# A Helical Minibinder Against a DUF3135 Domain

A phenylalanine lies in the middle of a helical surface on the target, a DUF3135 domain-containing protein from Comamonadaceae. Nonpolar side chains surround it, with charged ones farther out. An 80-residue minibinder meets this surface mainly through its second and third helices. All structures and effects described here come from computation, and none has been measured.

Target sequence: MSAAQYRAERAQRLLEDPLLQEARQTVIQALQSEVLSLPLGERERREAAVAMLKGAEQFFRVFELVMDGYKLERAELTNAAQIQARHHAIEERMRNG

Starting binder: MSKKKKKKERKKEKKKEIKKLAKKIIEEKIDDPIDAELLEEAVENMFDAYEDYDDEEVGLLVLDYAIKILELVVKQLEKK

Predicted complex (target, then binder):
Amino acid sequence: MSAAQYRAERAQRLLEDPLLQEARQTVIQALQSEVLSLPLGERERREAAVAMLKGAEQFFRVFELVMDGYKLERAELTNAAQIQARHHAIEERMRNG
Amino acid sequence: MSKKKKKKERKKEKKKEIKKLAKKIIEEKIDDPIDAELLEEAVENMFDAYEDYDDEEVGLLVLDYAIKILELVVKQLEKK
């Protein structure tokens, strides 16, 4: 197992852990409720609550980015291999034809 | 030196303090070095969401909240 694969698998585990998913939802819902409950005149406090909500989302987004980046890289390598195989097959037909 | 420049330097120093505290929390509870690296990156990614706030009181609340989220996450991982 490569280091990149291991890192992606750890990120996936952190993202998909049911207890961490519950914790993620608890934090997000509490911050959303705070944003919605603030009086209209509390602009600076609302902006702080929105920043905290965005920060909490960014905490968990790192795990998504690591996992998705590895999946994309693997798909690109597979696609490149398929393109190479098609080019080889075309070259073989032209040579035999 | 302008007031804006002094505030930016204070934010950098507070971020350094929070990063050190986060590393200590992670080191105490997390054995896997890759998990530790991922959690440190998660804390640092929160800082980008807070970069533009000039209000020192708001900035301190937001940085303290990063530690609260980290402690919650580490506590859930520890139950395993």

Every mutation is in the binder. Each candidate is made from the reference, the best design so far, and compared with it. Its mutations are discarded unless it becomes the new reference.

## Helix 3 and its neighbours

The first candidate is Leu70Phe/Lys80Leu. Leu70 rests against target Phe59, and Lys80 forms a salt bridge with target Asp17. The pair is predicted to be strongly unfavorable for binding. Phe70 finds no steady contact, binder Val73 loses target Phe60, and Leu80 merely lies against target Arg13. Disturbed packing and the lost charge pair may both contribute.

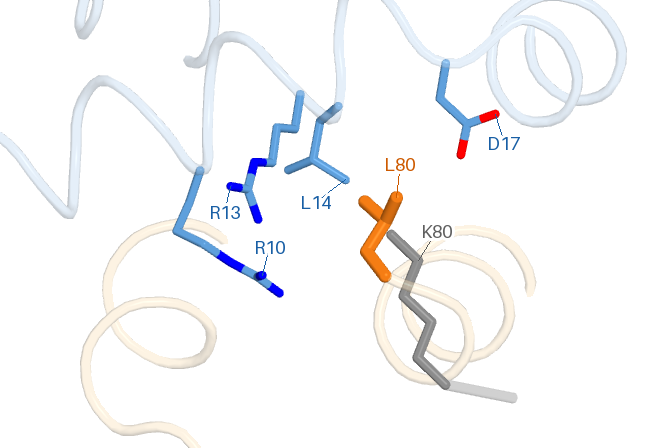
Lys80Leu near target Arg13 and Asp17, with the old side chain in gray, the new one in orange and target residues in blue. These views use one predicted model apiece and draw its polar contacts as dashes; the text goes by what most predictions agree on, which may be fewer bonds.

In Ala42Met/Val43Ile/Tyr65Met, Ala42 starts against target Phe59, Val62 and Phe63, Val43 grazes Phe59, and Tyr65 covers target Val27, Leu31 and Met52. Interaction is expected to be heavily disfavored. No reliable binding arrangement emerges, so the new contacts are unknown. One possibility is that methionine cannot fit where alanine's methyl group sat.

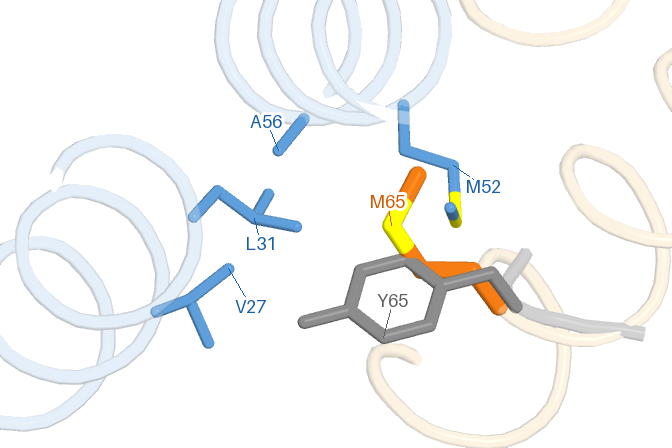
Tyr65Met, overlaid on the reference pose, with target Val27, Leu31 and Met52.

Val73Ala/Leu77Met changes a valine touching target Leu20, Phe59 and Phe60, and a leucine touching target Leu14 and Leu20. According to the prediction, this candidate binds worse than the reference. Ala73 keeps only Leu20 and Met77 only Leu14, while several contacts elsewhere shift. Alanine is probably too short to fill the space beside the aromatic rings.

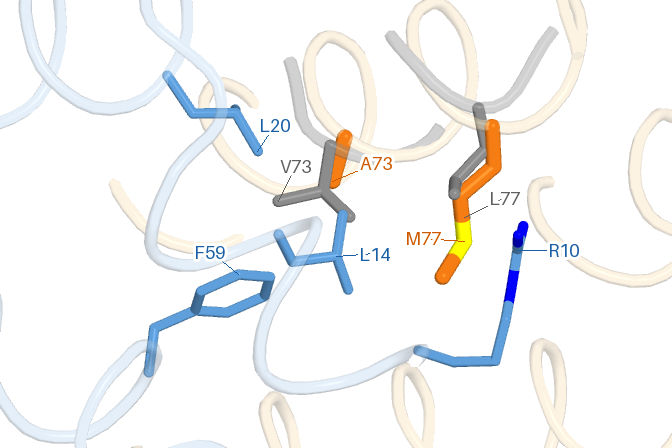
Val73Ala/Leu77Met with target Leu14, Leu20 and Phe59.

## Helix 2 and the turn into helix 3

Leu38 nestles among target Arg7, Arg10, Ala11, Leu14, Phe63 and Val66. Leu38Tyr/Val43Ile/Leu77Ile replaces it, along with the valine near target Phe59 and the leucine on target Leu14 and Leu20. Of the two designs, the reference is predicted to be much the better binder. The candidate cannot be placed with confidence. Tyrosine may overfill the pocket, although either isoleucine could also be responsible.

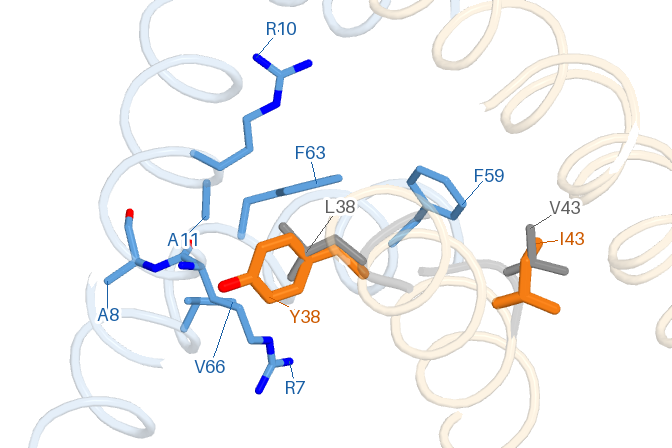
Leu38Tyr and Val43Ile with target Arg7, Arg10, Phe59 and Phe63.

Val43Glu/Asp55Glu alters the same marginal valine and a loop aspartate close to the like charge of target Glu44. The combination is computed to be very unfavorable for binding, and again the pose is uncertain. Glu55 retains the negative charge, while Glu43 introduces one near a nonpolar surface. Every candidate so far that changes Val43 lacks a dependable pose, hinting that it supports the binder's own fold.

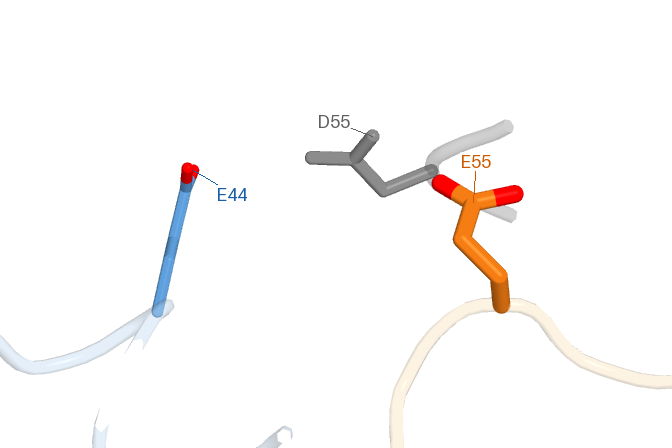
Asp55Glu, overlaid on the reference pose, beside target Glu44.

Ala49Val/Tyr65Gln replaces an alanine touching target Lys54 and the tyrosine spanning target Val27, Leu31 and Met52. With these mutations, interaction is predicted to be favored, and the candidate becomes the reference. Val49 reaches target Gly55 and Gln58 as well as Lys54. Gln65 keeps only Met52, and binder Ile69 gains target Phe60. Valine plausibly fills spare room along the target helix, but the two effects cannot be separated.

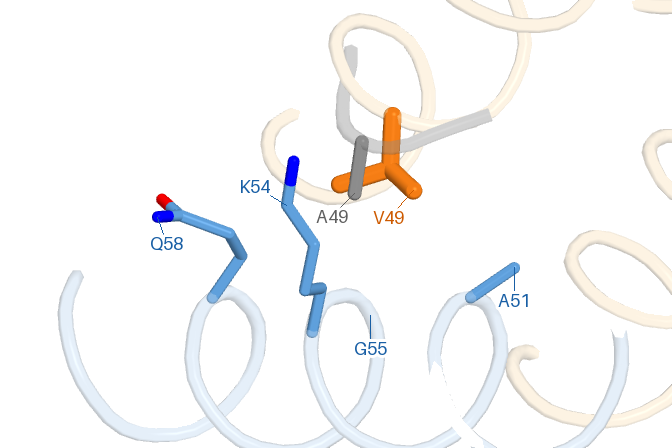
Ala49Val with target Lys54, Gly55 and Gln58.

## The central hydrophobic surface

Ile69 now touches target Val27, Ala56, Phe59 and Phe60, and Val73 shares both phenylalanines and target Leu20. The prediction has Ile69Ala/Val73Ile binding far worse than the reference. Ala69 retains only Phe59, Ile73 misses Phe60, and binder Leu77 slips off Leu20. Extra bulk one turn along the helix apparently cannot fill the gap left by alanine.

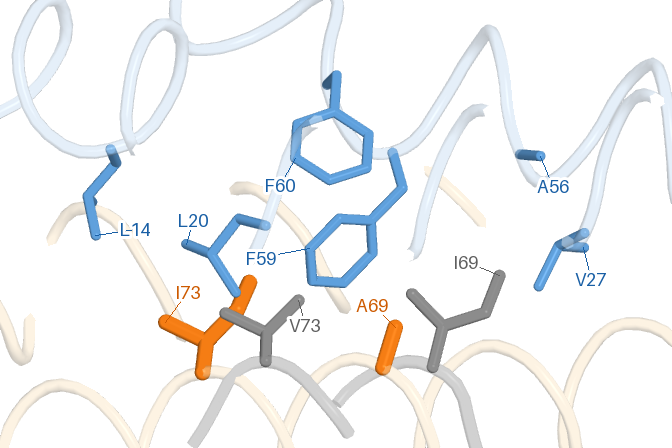
Ile69Ala/Val73Ile with target Leu20, Val27, Phe59 and Phe60.

Leu70Trp/Leu72Phe puts aromatic rings in place of leucines that contact target Phe59 and Ala23, respectively. Between candidate and reference, the better modelled binder is the reference, by a wide margin. Trp70 scarcely meets Phe59, and Phe72 gains no new partner. Binder Val73 loses target Phe60, and binder Val62 loses target Ala51. The rings may keep helix 3 from seating closely.

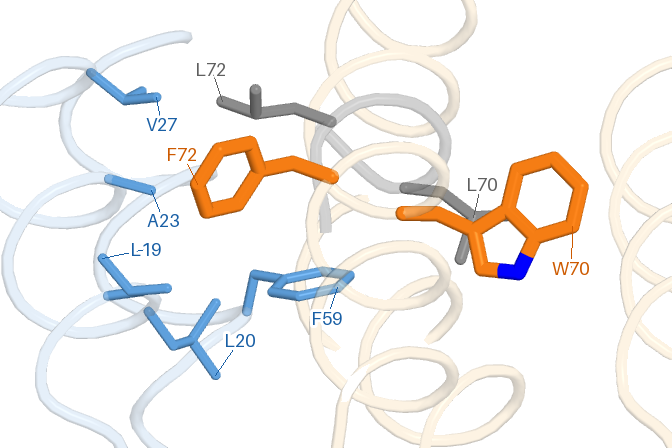
Leu70Trp/Leu72Phe with target Ala23 and Phe59.

In Leu39Ala/Lys80Arg, the original leucine only brushes target Phe59 and Phe63, and the lysine pairs with target Asp17. The change is predicted to be unfavorable for binding. Arg80 preserves the salt bridge but lies near the positive target Arg13. Ala39 has no lasting contact, and binder Leu70 and Leu77 lose target Phe59 and Leu20, respectively. Leu39 may therefore brace other interface side chains.

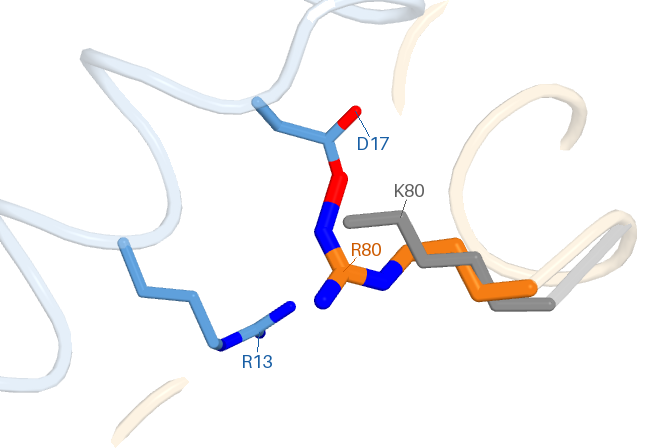
Lys80Arg with target Arg13 and Asp17.

Leu38Asn/Ala42Ile changes the leucine enclosed by target residues including Leu14, Phe63 and Val66, and the alanine against target Phe59 and Phe63. The model strongly disfavors interaction for this candidate and gives no trustworthy pose. Burying an amide without hydrogen-bond partners is costly, and isoleucine, like methionine earlier, may be too large for position 42.

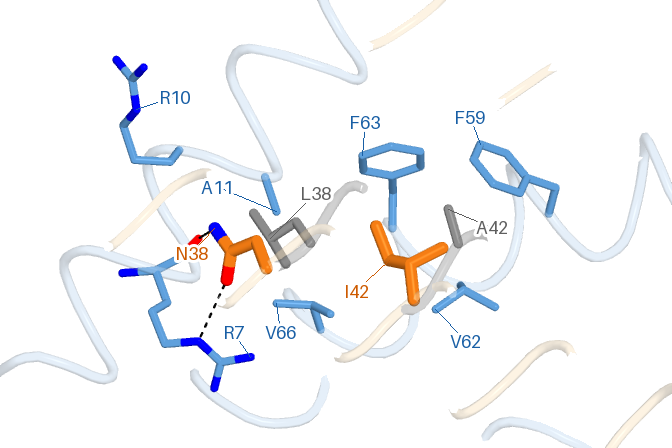
Leu38Asn/Ala42Ile with target Arg10, Phe59 and Phe63.

Glu41Leu/Met46Ile/Asp52Tyr replaces a glutamate paired with target Arg7, a methionine on target Gly55 and Phe59, and an aspartate with no regular target partner. According to the prediction, it binds about as well as the reference, which is retained. Ile46 keeps both contacts, Tyr52 makes no steady ones, and Leu41 only skims target Arg7 and Val62. The salt bridge seems dispensable, perhaps because water competes for exposed charges.

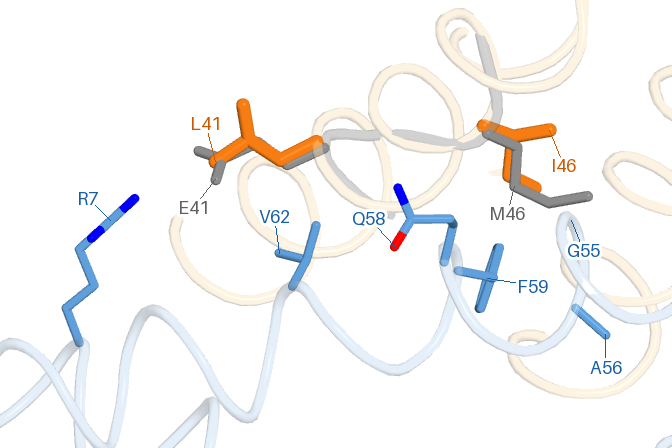
Glu41Leu and Met46Ile with target Arg7, Gly55 and Phe59.

Gln65Tyr/Ile69Val restores tyrosine where glutamine touches target Met52, and shortens the isoleucine lying on target Val27, Ala56, Phe59 and Phe60. Of the two designs, the reference is expected to bind better. Tyr65 recovers target Val27 and Leu31, but Val69 keeps only the phenylalanines, and binder Leu61 loses Met52. Broader coverage by tyrosine does not appear to offset the thinner packing nearby.

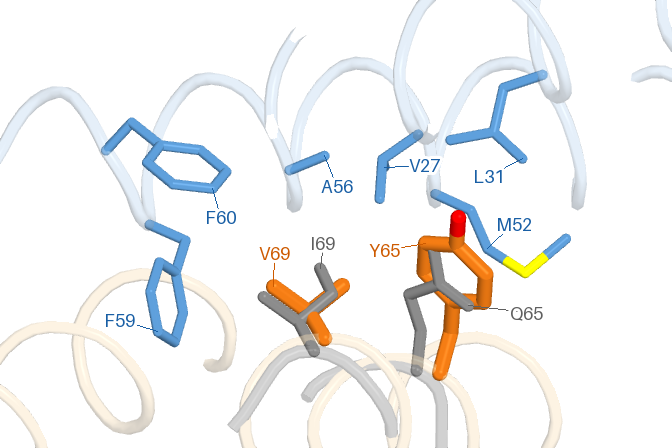
Gln65Tyr/Ile69Val with target Val27, Leu31, Met52 and Phe59.

Leu38Phe/Glu41Arg enlarges the leucine between target Arg10, Leu14 and Phe63, and reverses the charge facing target Arg7. This is computed to be unfavorable for binding. Phe38 keeps most of the pocket but misses Leu14, while Arg41 leans on target Val62 close to Arg7. Binder Asn45 also loses a hydrogen bond to target Gln58. Poorer fit and charge repulsion are both plausible causes.

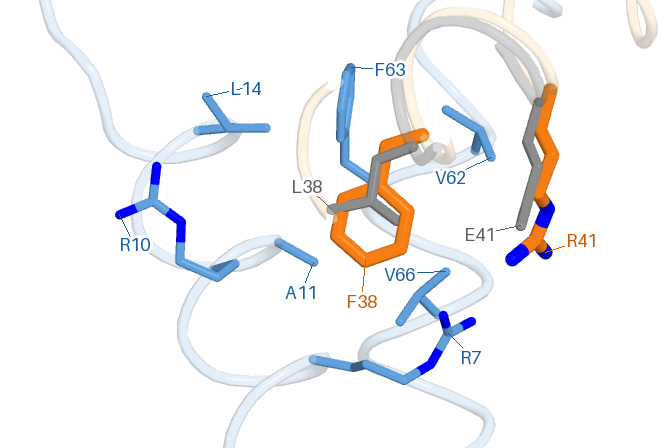
Leu38Phe/Glu41Arg with target Arg7, Leu14, Val62 and Phe63.

Gln65Asn/Leu70Tyr/Val73Ala changes the glutamine on target Met52, the leucine on target Phe59, and the valine on target Leu20, Phe59 and Phe60. Interaction is predicted to be sharply disfavored. Asn65 adds a hydrogen bond to the Met52 backbone, but Tyr70 hardly reaches Phe59 and Ala73 loses Phe60. All three aromatics tried at position 70 weaken the Phe59 contact, suggesting that leucine's shape matters more than size.

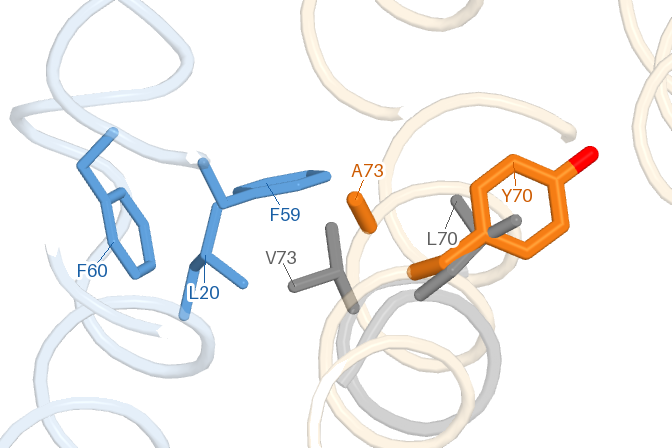
Leu70Tyr and Val73Ala with target Leu20, Phe59 and Phe60.

## The edges of the interface

Glu41Tyr/Gln76His replaces the partner of target Arg7 and a glutamine resting on target Leu19 and Leu20. Its predicted binding is about the same as that of the reference, which stays. Tyr41 lies against target Val62 and Val66, and His76 keeps both leucines. New packing may compensate for the salt bridge, which again looks optional.

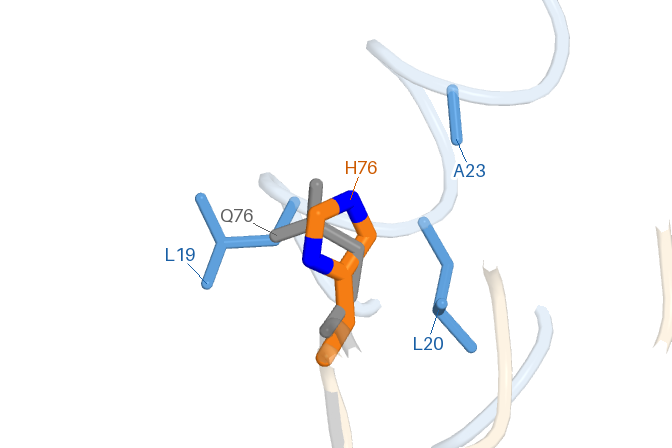
Gln76His with target Leu19, Leu20 and Ala23.

In Arg10Lys/Leu61Ile/Gln76Phe, the binder's own Arg10 has no steady target contact, Leu61 touches target Met52, and Gln76 touches target Leu19 and Leu20. The computed comparison picks the reference as the better binder. Lys10 stays clear of the target, Ile61 keeps Met52, and Phe76 adds target Asp17. Binder Leu77 loses Leu20, and binder Asp55 nears target Glu44. These small shifts offer no clear explanation.

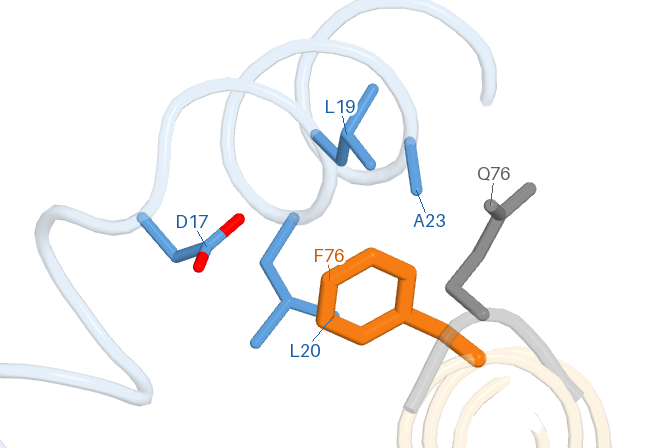
Gln76Phe with target Asp17, Leu19 and Leu20.

Asp32Gln/Met46Glu/Leu77His alters an aspartate hydrogen-bonded to target Tyr6, the methionine on target Gly55 and Phe59, and the leucine on target Leu14 and Leu20. The set is predicted to be unfavorable for binding. Gln32 loses the hydrogen bond, and His77 loses Leu20. Glu46 keeps its neighbours and hydrogen-bonds to the Phe59 backbone, but shielding a carboxylate from water may cost more than that bond returns.

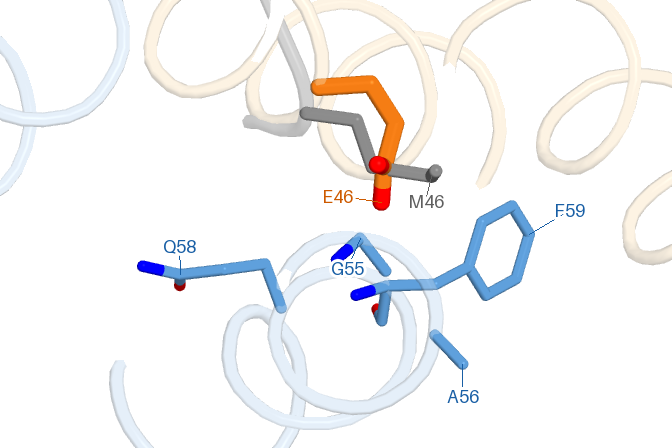
Met46Glu with target Gly55, Gln58 and Phe59.

Gln76Lys/Glu78Met/Lys80Arg changes the glutamine on target Leu19 and Leu20, a glutamate with no steady target contact, and the lysine paired with target Asp17. Interaction is expected to be favored, and this candidate becomes the reference. Lys76 lies along target Leu19 and Ala23 and forms a salt bridge with target Glu22. Arg80 keeps the Asp17 bridge, while Met78 gains no partner. The added charge pair is a plausible cause, though no candidate isolates it.

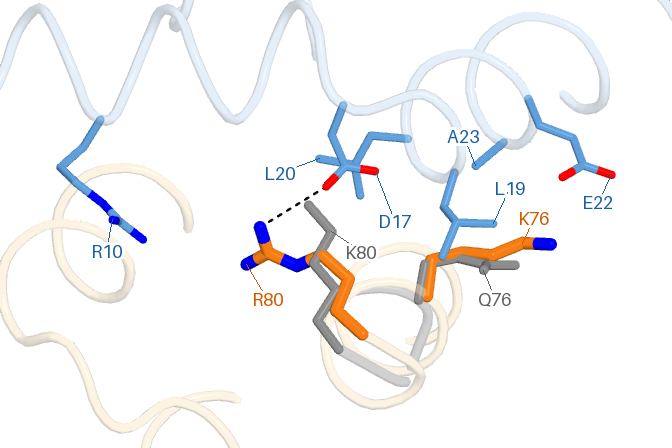
Gln76Lys and Lys80Arg with target Asp17, Leu19, Glu22 and Ala23.

## The complete interface

The best design overall carries Ala49Val/Tyr65Gln/Gln76Lys/Glu78Met/Lys80Arg. Its interface is modelled with confidence, and it is predicted to bind far better than the starting design.

Final binder: MSKKKKKKERKKEKKKEIKKLAKKIIEEKIDDPIDAELLEEAVENMFDVYEDYDDEEVGLLVLDQAIKILELVVKKLMKR

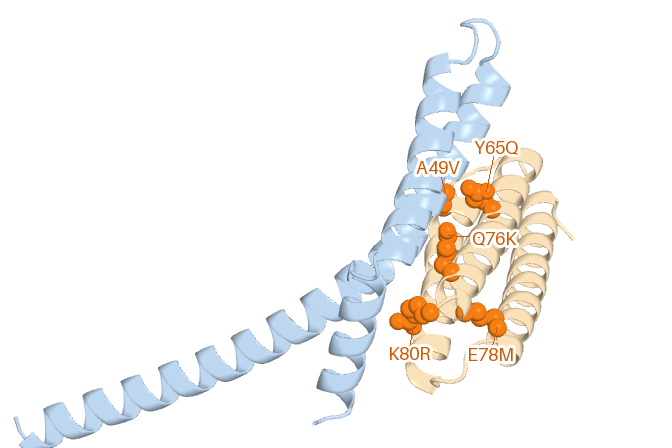
The final complex, with the target in pale blue, the binder in pale orange and the side chains that differ from the start as orange spheres.

Because mutations came in groups, preferences at single positions are inferences. The predictions favor a closely fitted aliphatic core. Binder Leu38 fills the pocket by target Leu14 and Phe63, and a small Ala42 lies beside target Phe59. Binder Ile69, Leu70 and Val73 together cover Phe59 and Phe60, with Leu77 on target Leu14 and Leu20. Position 46 appears to accept methionine or isoleucine, and Leu39 and Val43 seem worth keeping as supports.

Around this core, the predictions favor Val49 against target Lys54 and Gln58, paired with Gln65 on target Met52. They also favor positive side chains at positions 76 and 80, facing target Glu22 and Asp17, with no clear preference between lysine and arginine at 80. Position 41 tolerates glutamate, leucine or tyrosine.

The changes to avoid, on these predictions, are aromatic rings at 38 or 70, larger residues at 42, smaller ones at 69 or 73, polar groups in the nonpolar core, and a positive charge facing target Arg7.